Reading a nanobody interface on a DUF3244 domain

The target is a DUF3244 domain-containing protein from unclassified Bacteroides, and the binder is a nanobody, a single antibody domain that makes its contacts through three loops called CDR1, CDR2 and CDR3. The site poses a mixed chemical problem. One target strand, running from W86 to N92, has backbone groups available for hydrogen bonding, and it also carries the greasy side chains of W86 and I88. Around it lie acidic residues (D48, D50, D82, D87) and small polar ones (T46, T54, T56, T91). A binder must therefore pair with the backbone, cover the greasy patches and answer the negative charge, all at once.

Every structure and every effect on binding described here was computed from models, and none has been tested by experiment. Residues are numbered sequentially along each chain, not by an antibody numbering scheme.

Target sequence: MMKQILLMIGALFIYSLSFSMTQAPGKKIILKGGNTLIPSSSVQVTLDKDKTLTTTFNKDMDNVTITIKKQSGEVISIENMDAKEWDICPTNIPDYKEGEYIIEISTPDGELEGQF

Starting nanobody: QVQLQESGGGTVQPGGSLKLSCSAAPEFLSSSARMGWFRQAPGQEREFVAGIYLRIDRTYYADSVKGRFTISRDNAMNAVYLQMNSVKAEDTAVYYCAARGPSDGFVSRDDFDYWGQGTQVTVSS

Co-folded model of the target and the binder:
């Protein structure tokens, strides 16, 4: 009786953790590069469970180019925009394989890069 | 046709609180990429108040309401809420709920496809 109760409590706890993790925000992609004019905090990049990579702008940024490519050099997406704070750029990654991709975020003031 | 329905409007004193609700069929809310609140005072253009990106569970706010208003949703995606605290006279407006489906590629924060009919909020002593 007590052993079954502990197993049921453990299973409930595991379900709760799994549920929380599946409902959590997507994986945050670490960005490198940047400078005082375009710090890495200028954008947030997340990869959700549906393998959509979303760039969210944390400030107004003009003449932005977002390039998503494979490490092999194959370009998946290129988009140019003038963005305002809280604009987004979602891109679905077909046939996603972890670690094989690069996102580059370029402006006249500098560049940010992340791997995913 | 999608029908977004706002509720919870009314009269509130300055410094008080009010909670607005926006509801629709659960399957519509669960399939939406983004929900938001806008407001329009008489003689003014409709302005953004708060938004939530449902796929990444991220919220954002107009500068005029930051720290005072909170957008949230329930776990079943039955409703989206706007908690209005420390209200001011300039918060008096008709408040509209808005929604947008998923997209691929760049999307402006103001780009919404579906709109409710609005609910009046009046801040007066």

In the starting model, CDR3 ran along the target strand. G105 and V107 made backbone-to-backbone hydrogen bonds with P90 and I88, F106 reached into a pocket lined by F57, M81, A83, D87 and C89, and D104 hydrogen-bonded to the backbone of N92. R109 packed against W86, and its side chain hydrogen-bonded to the backbone of E85. From CDR2, Y53 rested on I88 and hydrogen-bonded to the backbone of W86, R55 formed salt bridges with D48 and D50, and R58 and Y60 lay against W86. This was the first template, the design against which the next candidate was judged.

The first candidate carried one mutation, G105L, in the middle of CDR3. With G105L, binding was predicted to weaken greatly, so the template stayed as it was. G105 had no side chain to place and met the target through its backbone hydrogen bond with P90. The model of the leucine version gave no trustworthy placement, so its new contacts are unknown. A likely reason is size: leucine adds bulk where the template had none.

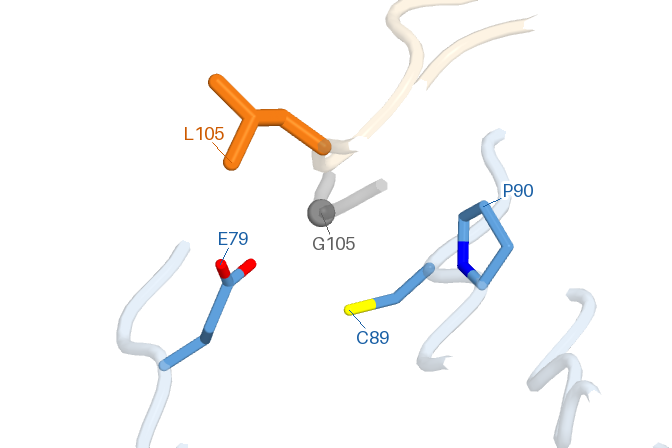
G105L in close-up, with the variant laid onto the earlier pose near target residues E79, C89 and P90. Here and below, any dashes link polar atoms that lie close in one sampled model; some don't hold up in repeat predictions, and the text doesn't count them.

The next candidate combined R58I in CDR2 with P102L, S103T and F106Y in CDR3. When the four were introduced together, the verdict for binding was a predicted improvement, and all four were carried into the new template. At 106, the phenylalanine had packed in its pocket while its backbone hydrogen-bonded to E79. The tyrosine gave up that bond and the contacts with F57 and C89, but kept M81, A83 and D87, and its side chain gained hydrogen bonds to D87 and to the backbone of D82. I58 kept only the packing on W86, losing the arginine's contacts with Q44, T56 and N58. Neighboring I56 now packed on T46. Positions 102 and 103 had little contact before or after. Tyrosine's added polar group plausibly suits the polar rim of this pocket, but the four mutations were never separated, so none can claim the gain.

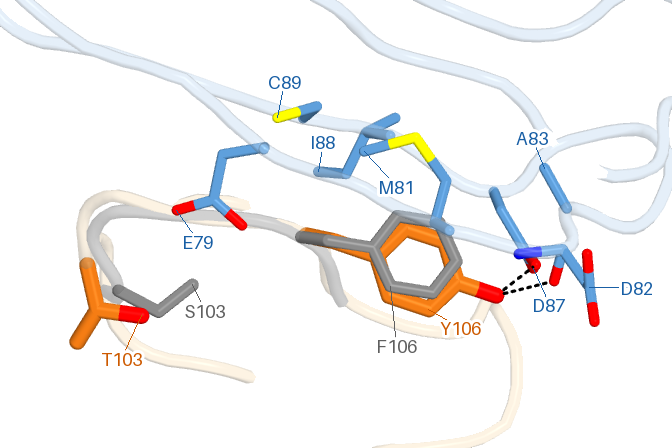
F106Y and S103T in close-up, with target residues E79, M81, D82, A83, D87, I88 and C89.

Y106S then tested that same pocket position alone. With Y106S, the association of this binder with the target seemed, in the prediction, to deteriorate severely, and the template was kept. Y106 had packed on M81, A83 and D87 and hydrogen-bonded to D87 and the backbone of D82. No reliable pose emerged for the serine version. Serine is polar but small and has no ring, so it probably could not fill the space that tyrosine occupied.

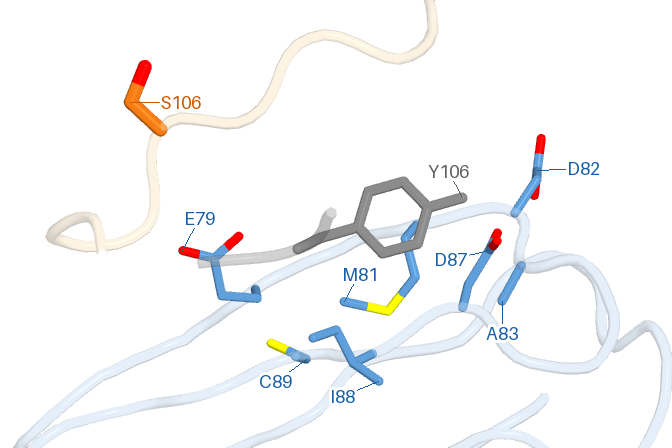
Y106S in close-up, with the variant laid onto the earlier pose near target residues M81, D82, A83 and D87.

Another candidate joined four mutations, R55L/T103F/D104S/Y106K. With this set, binding was predicted to weaken by a large margin, and none of it was kept. In the template, R55 held its salt bridges to D48 and D50, D104 packed on T91 and hydrogen-bonded to the backbone of N92, Y106 filled its pocket, and T103 only grazed P90. The model could not place the variant with confidence. Leucine carries no charge, so the loss of the salt bridges is one plausible contributor, but the shares of the four cannot be told apart.

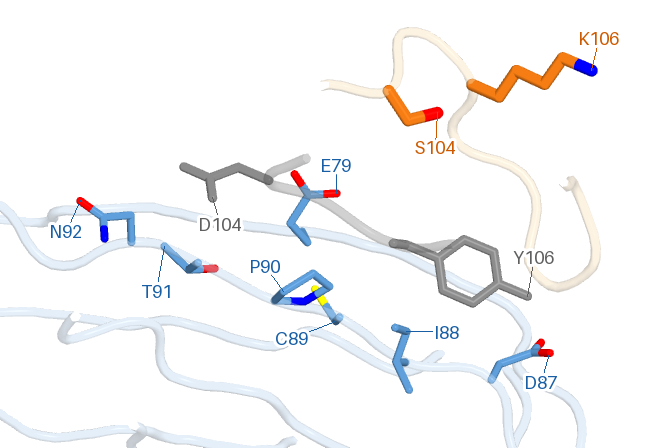
Y106K and D104S in close-up, with the variant laid onto the earlier pose near target residues E79, D87, P90, T91 and N92.

L54H/T103V/G105Y/Y106V followed. Once these were introduced, the verdict for binding was a large predicted impairment, and the template did not change. L54 had no steady contact with the target and T103 very little, whereas G105 supplied the backbone hydrogen bond to P90 and Y106 its pocket contacts. Again the new arrangement could not be modeled reliably. Valine has no polar group to replace tyrosine's side-chain hydrogen bonds, which may have contributed, though the bulky tyrosine at 105 or another of the changes may have mattered as much.

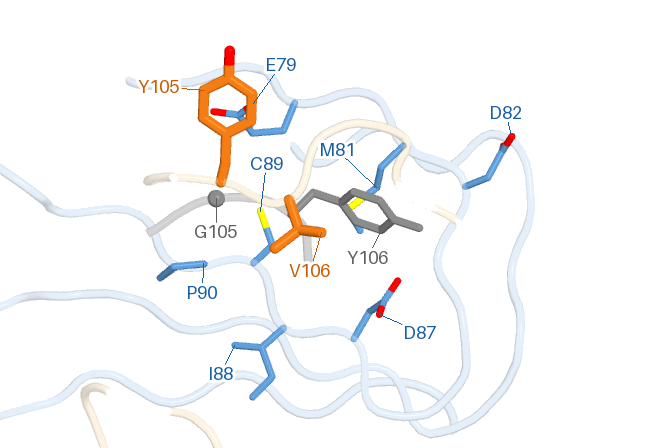
Y106V and G105Y in close-up, with target residues E79, M81, D82, D87, I88 and P90.

The next candidate made gentler swaps, Y53H/I56V/L102G/D104N. With them, the association of this binder with the target seemed to deteriorate, a plain predicted loss, and the template stood. Yet the modeled contacts were largely preserved. H53 still packed on I88 and hydrogen-bonded to the backbone of W86, and N104 still packed on T91 and bonded to the backbone of N92. V56 moved its packing from T46 to T54, G102 touched nothing steadily, as L102 had, and R109 gained packing on K84. These contacts do not explain the loss, nor do they show which mutation caused it.

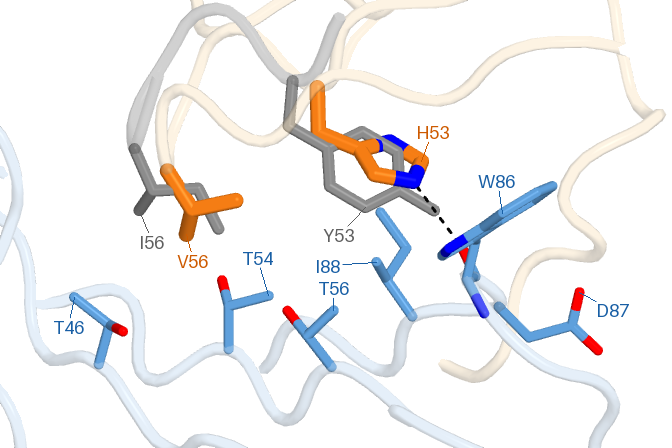
I56V and Y53H in close-up, with target residues T46, T54, T56, W86, D87 and I88.

G105D returned to the glycine, this time with a charged residue. With G105D, binding was predicted to weaken greatly, and the glycine was retained. The backbone hydrogen bond to P90 disappeared, leaving only a slight touch on that residue. The whole pose shifted, and neighboring D104 lost both its packing on T91 and its hydrogen bond to the backbone of N92. As with leucine, the probable trouble is a side chain where the template had none.

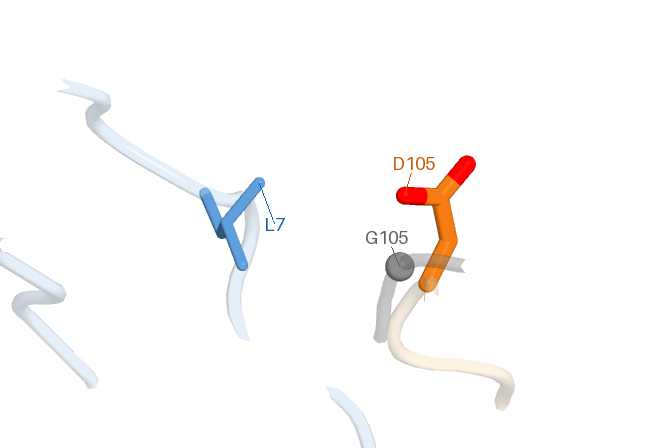
G105D in close-up, with the old binder laid onto the new pose and target residue L7 drawn.

A33L enlarged a residue in CDR1, a loop that had so far made no steady contact. Once A33L was introduced, the verdict for binding was a predicted improvement, and L33 joined the template. Neither alanine nor leucine touched the target steadily in these models. The one recorded gain was elsewhere, where R55 now packed on D50 in addition to its salt bridges. That is a thin explanation, and the contacts leave most of the benefit unaccounted for.

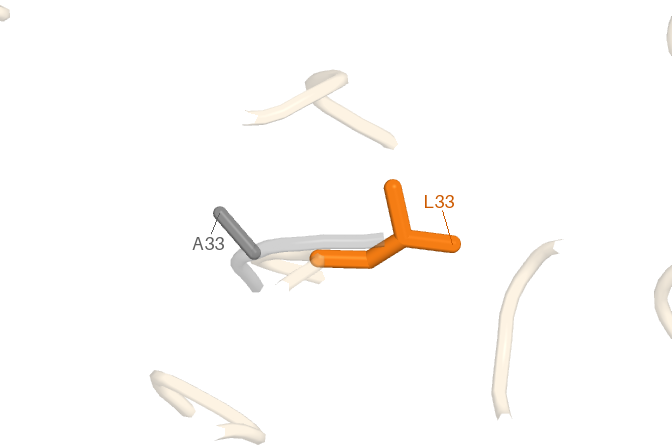
A33L in close-up, with no target residue close enough to be drawn.

L102I/T103L/Y106K/V107P again altered CDR3 in four places. With this group, the association of this binder with the target seemed, by prediction, to deteriorate severely, and the template was unchanged. Y106 had its pocket contacts to lose and V107 its backbone-to-backbone hydrogen bond with I88, while positions 102 and 103 had little at stake. No dependable pose was found. Proline's backbone is less able to hydrogen-bond than valine's, so V107P is a reasonable suspect, but lysine came in at 106 at the same time.

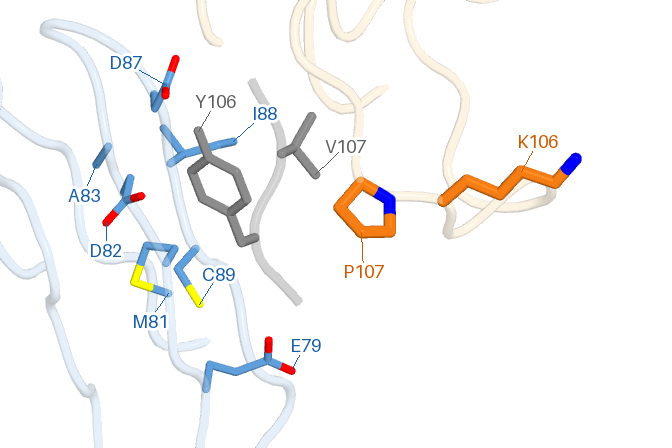
Y106K and V107P in close-up, with the variant laid onto the earlier pose near target residues M81, D82, A83, D87 and I88.

Y53F changed a single CDR2 residue by removing tyrosine's hydroxyl group. With Y53F, binding was predicted to weaken, and Y53 stayed. The phenylalanine packed on both W86 and I88, and L33 gained packing on P90, but the hydrogen bond to the backbone of W86 was gone and the pose shifted. The lost polar contact probably outweighed the extra greasy ones.

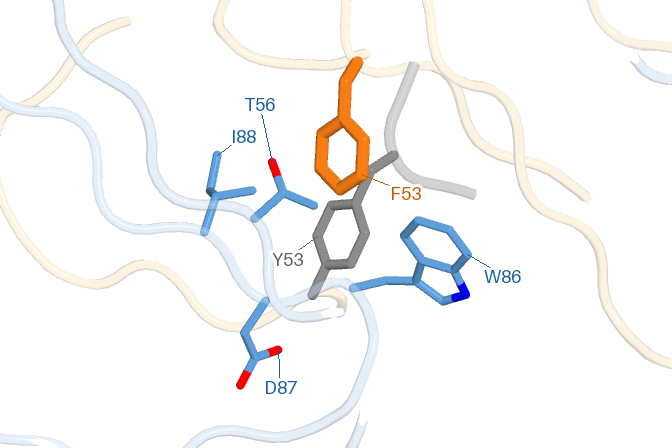
Y53F in close-up, with target residues T56, W86, D87 and I88.

D104G stripped the side chain from the CDR3 residue that sat beside T91 and N92. Once it was introduced, the verdict for binding was a predicted impairment, and D104 was retained. The aspartate had packed on both residues and hydrogen-bonded to the backbone of N92. The glycine merely brushed P90, and the pose shifted. With no side chain, glycine could not make those contacts, which is the likely reason.

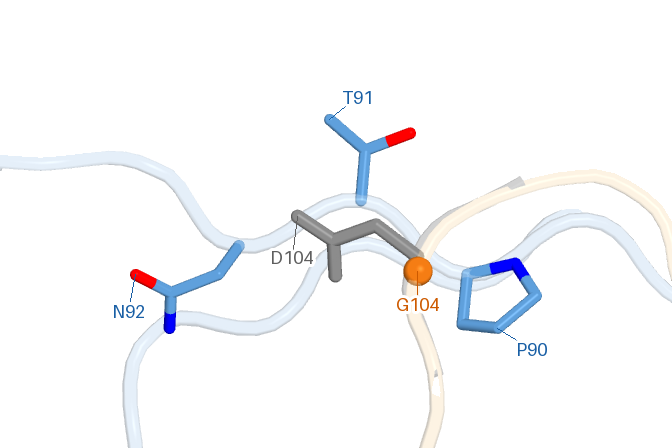
D104G in close-up, with target residues P90, T91 and N92.

I56F/Y60G/D104I/S108D spread its changes over CDR2 and CDR3. With these four, the association of this binder with the target seemed, in the prediction, to deteriorate severely, and the template was kept. I56 had packed on T46 and T54, Y60 on W86, and D104 on T91 and N92 with its hydrogen bond, while S108 hardly met D87. The variant had no trustworthy pose. Y60G removes an aromatic ring from W86 and D104I removes a polar group, so either could have hurt, but the set gives no way to choose.

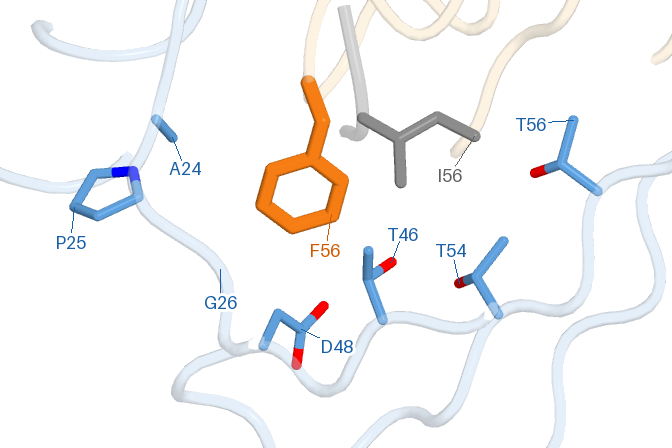
I56F in close-up, with target residues P25, T46, D48, T54 and T56.

Y106I put a greasy, ring-free side chain into the CDR3 pocket. With Y106I, binding was predicted to weaken greatly, and Y106 remained. Isoleucine kept the packing on M81 but lost A83, D87 and both side-chain hydrogen bonds. The pose shifted, and V107's new packing on I88 did not make up for it. Isoleucine cannot form side-chain hydrogen bonds, which is probably part of the cost.

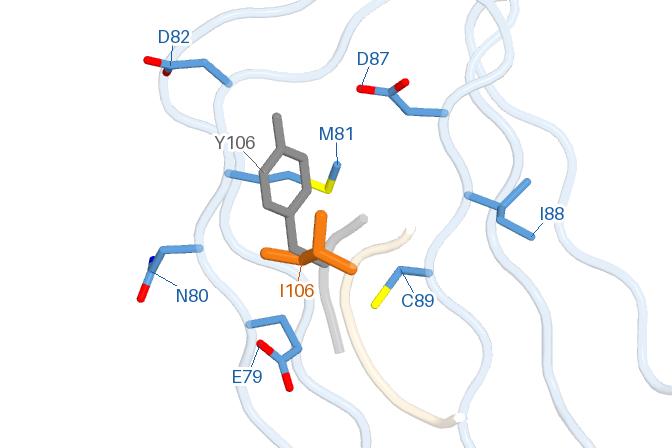
Y106I in close-up, with target residues E79, M81, D82, D87 and I88.

Y53E/R55K/I58T/S108L came next. When they were introduced together, the verdict for binding was a predicted impairment, and all four were left out. K55 still made salt bridges to D48 and D50, and T58 still packed on W86 but no longer on T56. E53 only skimmed T54 and I88, and L108 met D87 as lightly as S108 had. The pose shifted, R34 gained packing on I88 and a hydrogen bond to the backbone of W86, and L33 packed on P90. A negative charge at 53, near the acidic D48 and D50, may have been unwelcome, though the mutations were not tested apart.

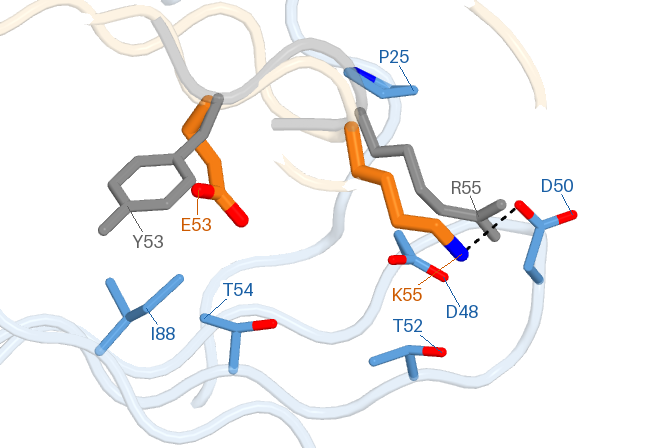
R55K and Y53E in close-up, with the old binder laid onto the new pose near target residues D48, D50, T54 and I88.

Y53L replaced the CDR2 tyrosine with a greasy side chain that has no ring. With Y53L, the association of this binder with the target seemed to hold, with about the same predicted binding, so the template kept its tyrosine. L53 still packed on I88 but lost the hydrogen bond to the backbone of W86, and R55 lost its packing on D50. In exchange, R34 hydrogen-bonded to that same W86 backbone and L33 packed on P90. The substitute bond from R34 may be why the loss was absorbed here and not with Y53F.

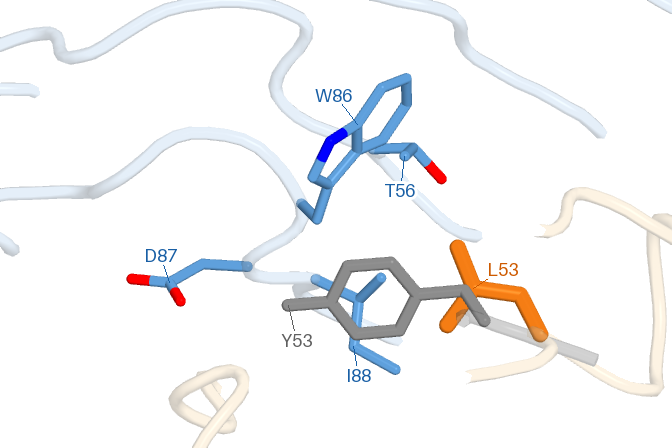
Y53L in close-up, with target residues T56, W86, D87 and I88.

R34S swapped a large, charged CDR1 residue for a small, neutral one. With R34S, binding was predicted to improve, and S34 entered the template. Neither residue had a steady contact with the target in its own model, so the interface does not explain the gain.

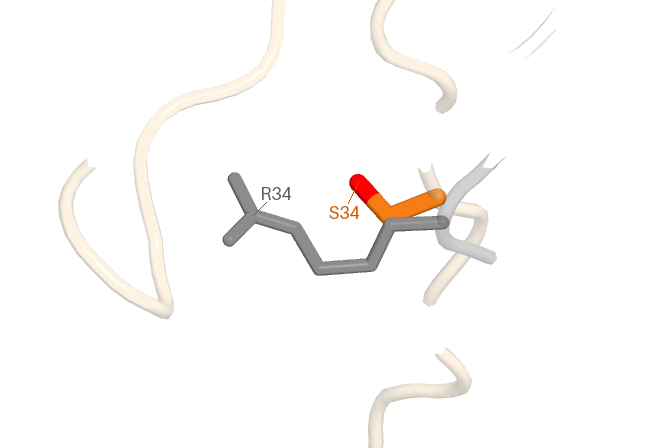
R34S in close-up, with no target residue close enough to be drawn.

Y53V tried a shorter greasy residue at 53, now beside S34. Once Y53V was introduced, the verdict for binding was a large predicted impairment, and the tyrosine stayed. V53 packed on I88, and L33 gained packing on P90, but the hydrogen bond to the backbone of W86 was lost. With R34 gone, no arginine was there to replace it, which may be why valine fared so much worse than leucine had.

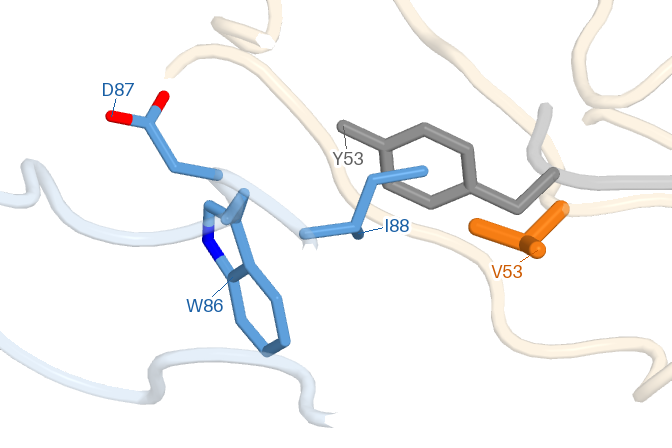
Y53V in close-up, with target residues W86, D87 and I88.

The best design overall was therefore the template that included R34S. It differs from the start by A33L, R34S, R58I, P102L, S103T and F106Y, and its binding was predicted to be far better than that of the starting nanobody. In its model, L33 also packs on I88.

Final nanobody: QVQLQESGGGTVQPGGSLKLSCSAAPEFLSSSLSMGWFRQAPGQEREFVAGIYLRIDITYYADSVKGRFTISRDNAMNAVYLQMNSVKAEDTAVYYCAARGLTDGYVSRDDFDYWGQGTQVTVSS

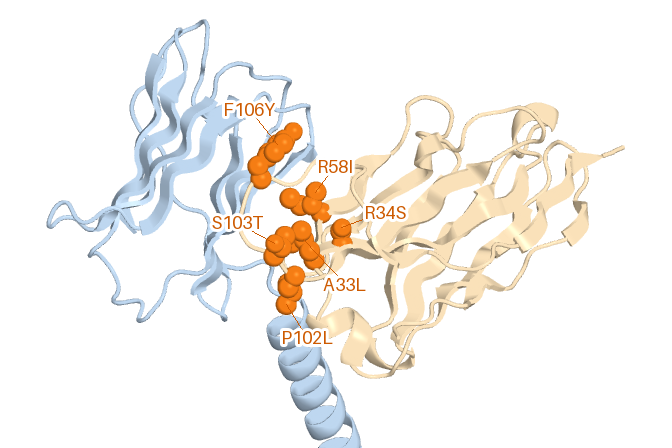
The whole final complex, with the target in pale blue, the binder in pale orange and the side chains that differ from the start as orange spheres.

Taken together, the predictions favor a binder whose CDR3 lies along the W86 to N92 strand. Position 105 wants glycine: leucine and aspartate each cost a great deal alone, and tyrosine appeared in a set that also failed badly. Position 106 wants tyrosine, which combines a ring with side-chain hydrogen bonds to D87 and the backbone of D82. Serine and isoleucine were each much worse alone, and lysine and valine appeared only in heavily losing sets. Position 104 favors aspartate beside T91 and N92. Glycine was worse there, while asparagine, serine and isoleucine were tried only in company. V107 offers a backbone hydrogen bond to I88, so proline is a poor bet, though it was never tested alone. R109 bridges E85, W86 and D87 and was never varied.

In CDR2, position 53 is best served by a side chain that both covers I88 and hydrogen-bonds to the backbone of W86. Tyrosine does this; phenylalanine and valine lost ground, and leucine held even only while R34 was present. Position 55 calls for a positive charge facing D48 and D50, although lysine kept those salt bridges in a set that still lost. Greasy side chains at 56 and 58 and an aromatic one at 60 fit the threonines and W86, but that evidence comes only from combined changes. In CDR1, L33 and S34 were each predicted to help for reasons the contacts do not make clear. The things to avoid are a side chain at 105, the loss of tyrosine's ring or polar group at 106, and the loss of the polar contact at 104.